The starting design is an 87-residue minibinder set against part of a receptor protein-tyrosine kinase.

Target sequence: MSRLKDPNIIRLLAVCICSDPLCMITEYMENGDLNQFLSRHEPEGQLALISNAPTVSFSNLCYMAGQIASGMKYLSSLNFVHRDLATRNCLVGKNFTIKIADFGMSRNLYSGDYYRIQGRAVLPIRWMSWESILLGKFTTASDVWAFGVTLWEILNFCKEQPYSQLTDEQVIENTGEFFRDQKRQIYLPQPGLCPDSLYKMMLSCWRRNTKERPSFQEIHRALLE

Starting design: GKIEEEKSYEDLTLEEVEEILEEIFDNPKQLKKMKELLKSVFKSAFEENINIQIDIPMQKGKYEYLIRIFYISENGIPKFKVKVYKF

The predicted pose of the binder on its target:
Amino acid sequence: MSRLKDPNIIRLLAVCICSDPLCMITEYMENGDLNQFLSRHEPEGQLALISNAPTVSFSNLCYMAGQIASGMKYLSSLNFVHRDLATRNCLVGKNFTIKIADFGMSRNLYSGDYYRIQGRAVLPIRWMSWESILLGKFTTASDVWAFGVTLWEILNFCKEQPYSQLTDEQVIENTGEFFRDQKRQIYLPQPGLCPDSLYKMMLSCWRRNTKERPSFQEIHRALLE
Amino acid sequence: GKIEEEKSYEDLTLEEVEEILEEIFDNPKQLKKMKELLKSVFKSAFEENINIQIDIPMQKGKYEYLIRIFYISENGIPKFKVKVYKF
């Protein structure tokens, strides 16, 4: 990683290639990754009082998602394509602060989120756009697709893997349906806490035409409002 | 690769971190070099007053390991956490 500097991007301090084994050194974020953080929390409301679980308000969910959009806006302005945006690759600090990361170790820790291809490619297919899966194309627009899935995860408190009802093979087949765009594609369902306007933004992240997808600037503004 | 084991250690001293590494590393030269590297890294983290995370992936026999070390300064006192994952 070159010297990326943004309040919402994790600072990679060093990669020690002279060591054996190699090691990676980053700044510490006290609440761990966003997937684990949200999975142990509940939405505010009557159910949360009964369970005694810690809660996160809708406003704070939007704050966290907005920081991810802000960090991605910065990355996209540098023509940097992340390729593996998901809650497992976001870190949580104090007061719901978020930094985008990519540690390379998510494949080991979240192995169920990755599809293994003969020849040892490992791909986060449930977060990948149709053009990334079918054509191998990774762009800012494919990062926008992954952001839509990440927002879906956030608003579901990371309780469920995207397309949990589908096998890996069925997820891949579904990308063909997105390419054909004949209304047979399966979308991630609207989360119960998600307002209609925010779900419309999620759907816009998954448009077949990459040029019709929103920019991270548009996404960031929508999450601030 | 699913996680076959996960061990967490809290509120450690540096000596205790090194004891955990001694249990996992089987090459004495690698262990010695890693200890020296970590001491230098933690000295720098203390001097810069930053908290850091260090990820050490390694292979031991047929198993893969991830050793995750957290350096955290509380009131000027270094504390360590370690998570060890076996796959």

The binder's second strand runs alongside a target strand, with backbone hydrogen bonds from binder Asn51, Gln53 and Asp55 to target Tyr28, Thr26 and Met24, respectively. On one flank, the binder's second helix covers target Cys16, Asp20, Pro21 and Ile25. On the other, its third and fourth strands meet target Tyr28, Met105, Asn108 and Leu109.

All structures here are computer predictions, and every outcome is calculated from the modelled interface rather than measured. Each round alters the incumbent, the leading design at that point, and is compared with it.

## Round 1

G1L/I52T/Q53F/R68L ranks far lower. Beforehand, binder Ile52 rests against target Ile25 and Gln53 pairs with the backbone of target Thr26, while Gly1 and Arg68 only graze the target. The variant cannot be placed reliably, so its contacts are unknown. Putting polar threonine against a hydrocarbon side chain may be costly, but no substitution can be singled out. The starting design stays.

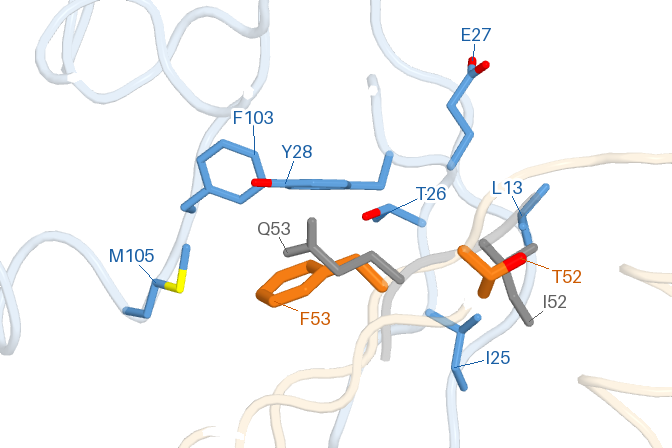
Q53F and I52T near target Ile25, Thr26 and Tyr28, with old side chains in gray, new ones in orange and target residues in blue. Throughout, dashed lines are the polar contacts of just the one model drawn; only those that persist from model to model count as bonds in the text.

## Round 2

P57R is computed to be favorable. Binder Pro57, in the pairing strand, lies against target Met105. Arginine keeps that contact and adds a backbone hydrogen bond to target Leu22. Proline has no amide hydrogen to donate, so replacing it probably lets the strand pairing extend. Binder Gln30 loses its hydrogen bond to target Asp20, and Ile54 its contact with target Cys23, yet the variant becomes the incumbent.

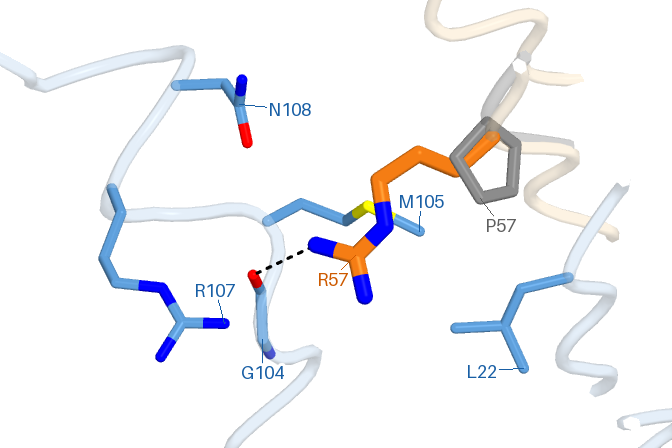
P57R beside target Leu22, Gly104 and Met105.

## Round 3

R68H is expected to hurt. Arg68, on the binder's third strand, skims target Leu109, and histidine lightly touches both Leu109 and Met105. Elsewhere, binder Ile52 leaves target Ile25. That loss may contribute, but the faint contacts at position 68 explain little. Arg68 is retained.

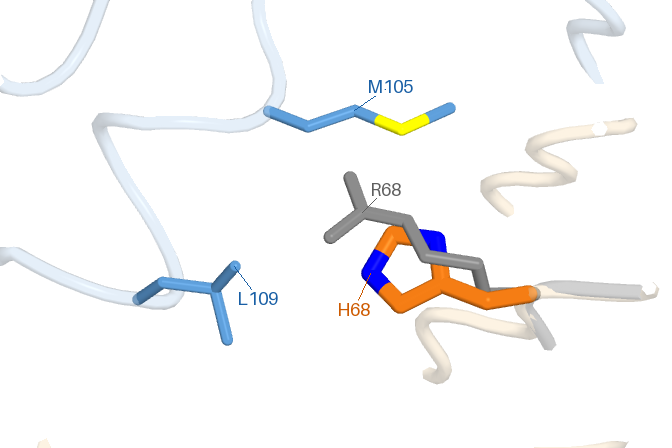
R68H near target Met105 and Leu109.

## Round 4

With F25T/D55S/Q59D/F87S, the design ranks lower and is set aside. Two binder aromatic rings give way to small polar groups: position 25 lets go of target Pro21, and position 87, which covered target Asn108 and Leu109, now just brushes Asn108. Ser55 preserves the backbone bond to target Met24 and adds contact with Met105, while position 59 stays unengaged. Lost nonpolar coverage is a plausible cause, despite some new contacts elsewhere.

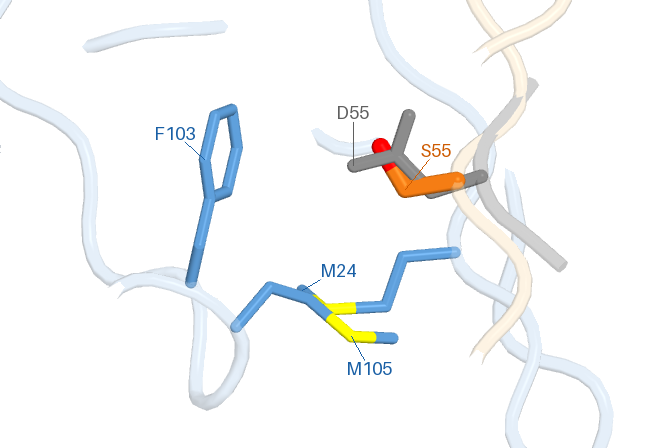
D55S beside target Met24, Phe103 and Met105.

## Round 5

F25Y/E64R/R68L/F70Y is computed to be strongly unfavorable. The new binder tyrosines keep the phenylalanines' contacts with target Pro21 and Tyr28, and Leu68 settles against target Met105. Binder Glu64, however, hydrogen-bonds to target Asn108 in the incumbent, and Arg64 scarcely reaches it. Exchanging an acceptor for a donor may spoil that pairing, although removing Arg68 could also matter. None of these substitutions is kept.

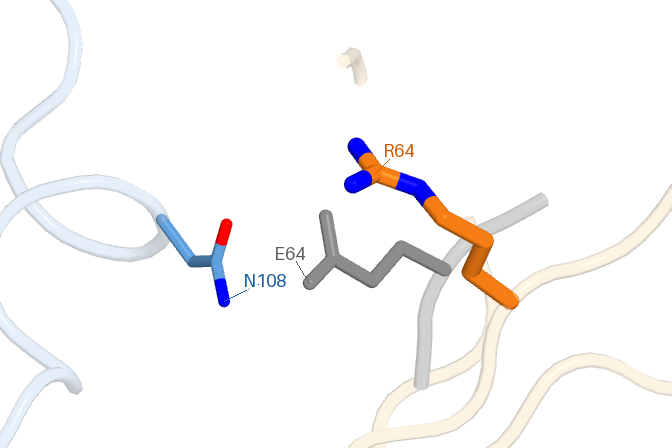
E64R beside target Asn108.

## Round 6

L37Y/I50L/Q53L/R57H ranks below the incumbent. In the binder's second helix, position 37 shifts from target Cys16 to Ile25, and loop residue Leu50 remains peripheral, near target Arg11 and Leu13. Binder Leu53 and His57 keep their backbone bonds to target Thr26 and Leu22. His57 still meets target Met105, and Leu53 adds contact with Tyr28. With so much preserved, the contacts offer no clear reason for the decline. The incumbent stands.

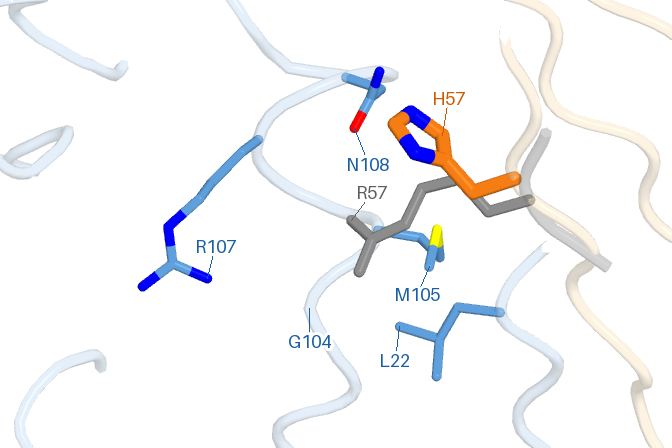
R57H beside target Leu22, Gly104 and Met105.

## Round 7

Q59N is computed to be about neutral. Gln59, late in the binder's pairing strand, has no persistent partner, and the shorter asparagine only grazes target Asp20. Exchanging similar amides at the rim apparently changes little, and Gln59 stays.

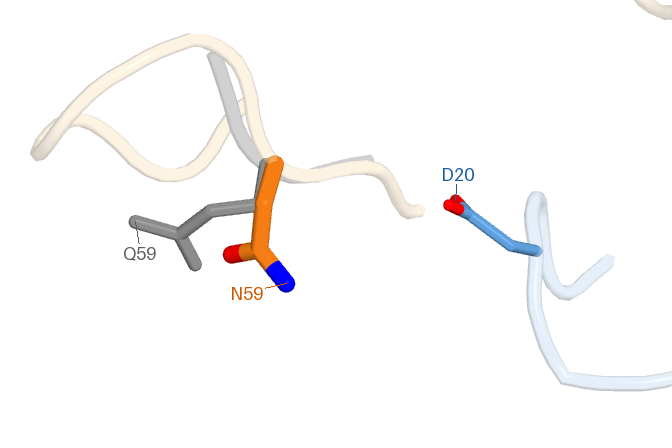
Q59N near target Asp20.

## Round 8

R68V is expected to hurt. Valine gives up binder Arg68's light touch on target Leu109 and finds no replacement. Since histidine also ranks lower, arginine's reach or charge may serve a purpose that its sparse contacts do not reveal. It is kept.

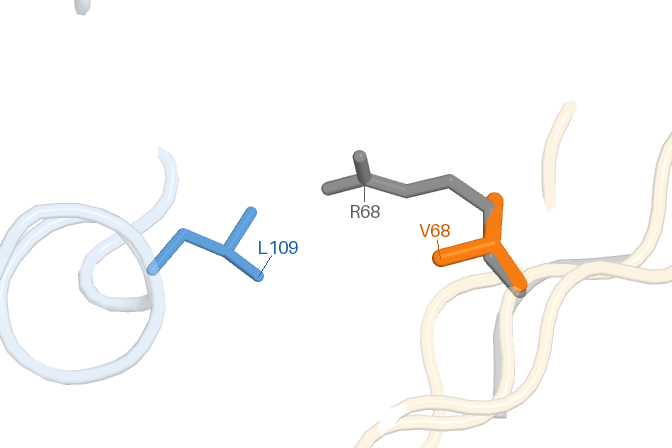
R68V near target Leu109.

## Round 9

Q53N leaves the ranking essentially unchanged. Binder Asn53 retains glutamine's backbone pairing with target Thr26 and adds another hydrogen bond to the same residue. An exposed bond may merely replace one with water, which would explain the lack of gain. Gln53 remains.

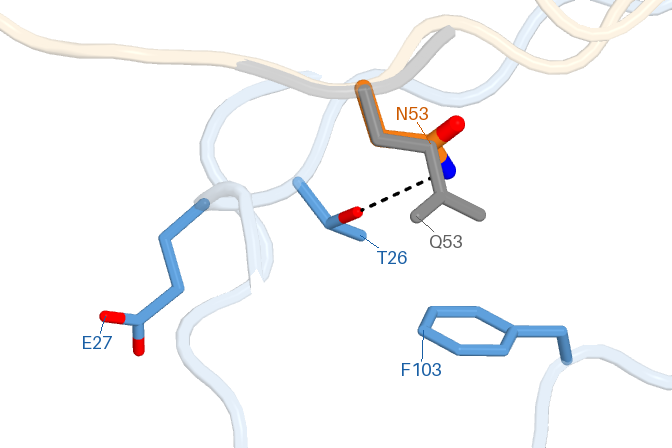
Q53N beside target Thr26, Glu27 and Phe103.

## Round 10

L66A is computed to be unfavorable. Leu66, on the binder's third strand, spans target Met105 and Leu109, whereas alanine reaches only Met105. Binder Phe87 also loses Leu109, and Glu64 its bond to target Asn108. New contacts from binder Gly1, Ile3 and Tyr85 do not compensate, suggesting that leucine helps hold this patch together. Leu66 is retained.

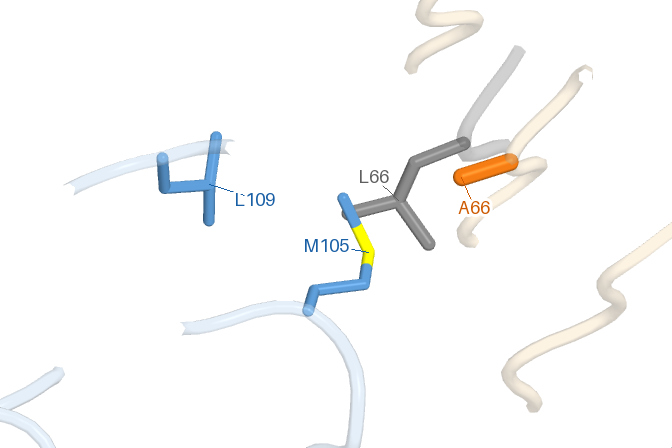
L66A beside target Met105 and Leu109.

## Round 11

G1S ranks higher and becomes the incumbent. The binder's N-terminal glycine hovers near target Tyr110, Ser111 and Gly112, and serine forms a hydrogen bond to Ser111 involving the backbone. Being less flexible, it may steady the chain end. Binder Gln30, Ile52 and Asp55 also gain contacts with target Pro21, Leu13 and Met105, respectively, while Leu66 leaves Met105, so the benefit may partly reflect a broader adjustment.

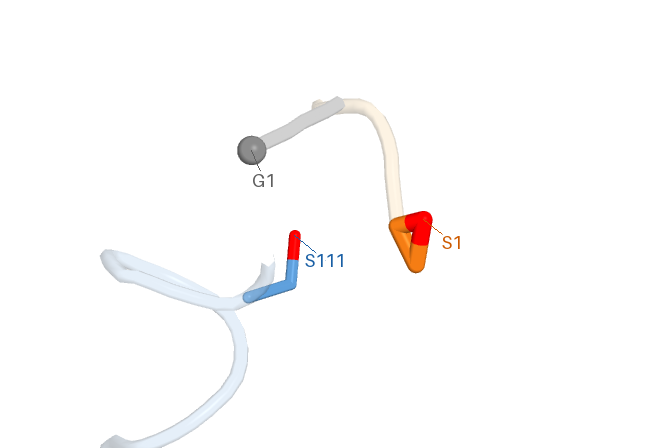
G1S beside target Ser111, with the old binder laid onto the new pose.

## Round 12

D55S/E64R/I72F/F87L is expected to hurt. Binder Ser55 reproduces aspartate's contacts with target Met24 and Met105, but Arg64 loses the bond to target Asn108, Phe72 fails to keep isoleucine's contact with target Tyr28, and Leu87 meets Asn108 without Leu109. The binder's N-terminus rearranges, trading its bond to target Ser111 for contacts with Leu109 and Tyr110. These losses may add up, and the variant is dropped.

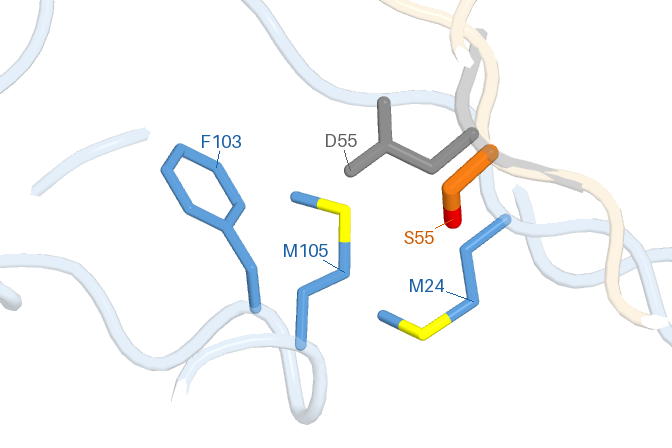
D55S beside target Met24, Phe103 and Met105.

## Round 13

M34R ranks far lower. Met34, in the binder's second helix, lies against target Pro21. Arginine keeps that contact and even hydrogen-bonds to the proline's backbone, but burying a charge beside this largely nonpolar surface probably costs more than the bond returns. Across the interface, binder Asp55 loses target Met105, and Leu66 and Arg68 lose their contact and hydrogen bond, respectively, with target Ser106. Met34 stays.

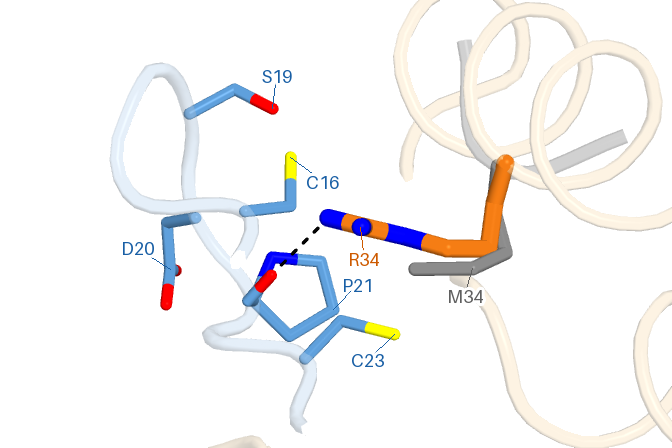
M34R among target Cys16, Asp20, Pro21 and Cys23.

## Round 14

L66M is computed to be strongly unfavorable. Binder Leu66 now sits against target Ser106 and Leu109, and methionine abandons both for Met105. The bond from binder Ser1 to target Ser111 also disappears, as do contacts from Gln30 and Asp55. Alanine and methionine both forfeit target Leu109, suggesting that leucine's branched shape matters beyond simple hydrophobicity. It is kept.

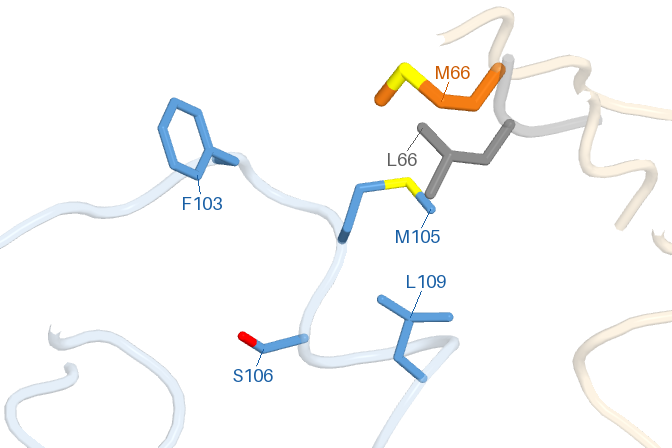
L66M among target Met105, Ser106 and Leu109.

## Round 15

V41H/I50E/I54V/I72L is expected to help. In the binder's second helix, Val41 meets only target Ile25, while the larger histidine also covers Leu13 and Ala14. Binder Glu50 turns a glancing contact into a salt bridge with target Arg11. Val54 and Leu72 maintain their contacts with target Ile25 and Tyr28, and binder Gln59 gains a backbone hydrogen bond to target Asp20. Wider coverage and charge pairing are plausible contributors, though neither is tested alone. All four substitutions are carried forward.

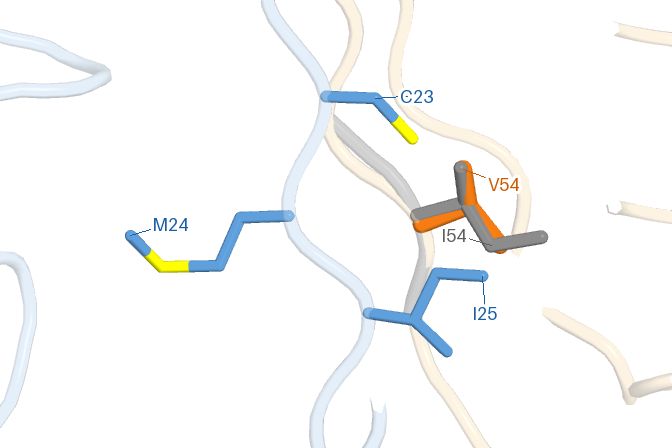
I54V beside target Cys23, Met24 and Ile25.

## The resulting design

The best design overall carries G1S/V41H/I50E/I54V/P57R/I72L. It ranks far higher than the start, and its interface is predicted with confidence.

Final design: SKIEEEKSYEDLTLEEVEEILEEIFDNPKQLKKMKELLKSHFKSAFEENENIQVDIRMQKGKYEYLIRIFYLSENGIPKFKVKVYKF

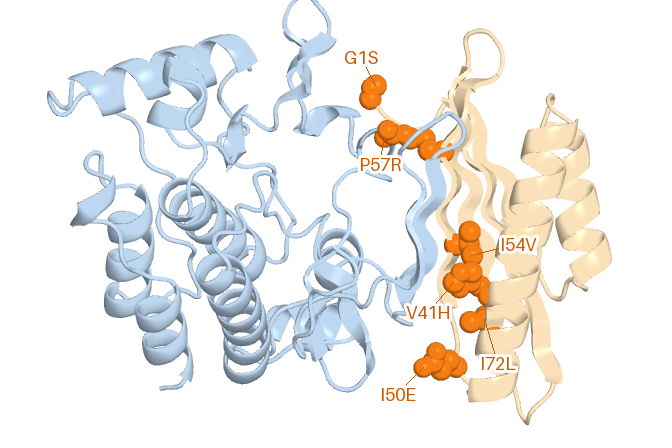
The final complex, with the target in pale blue, the binder in pale orange and side chains that differ from the start as orange spheres.

## What the target asks of a binder

The predictions favor a binder strand that pairs through positions 51, 53, 55 and 57 with target Tyr28, Thr26, Met24 and Leu22. Position 53 accepts either amide side chain, and position 57 does better with arginine than with proline.

Beside that strand, they favor nonpolar coverage: binder Phe25 and Met34 around target Pro21 and Cys23, Leu37 and Val54 at target Ile25, Phe70 and Leu72 at target Tyr28, and Leu66, Tyr85 and Phe87 at target Leu109. At the edges, binder Ser1 suits target Ser111, Glu64 suits target Asn108, and Arg68 is worth keeping. His41 over target Leu13 and Ala14 and Glu50 opposite target Arg11 have support only as part of a group.

The predictions argue against arginine at binder position 34, alanine or methionine at 66, and histidine or valine at 68. Less conclusively, they disfavor arginine at 64 and shrinking the rings at 25 and 87. An extra hydrogen bond is not enough in itself, especially when the surrounding fit suffers.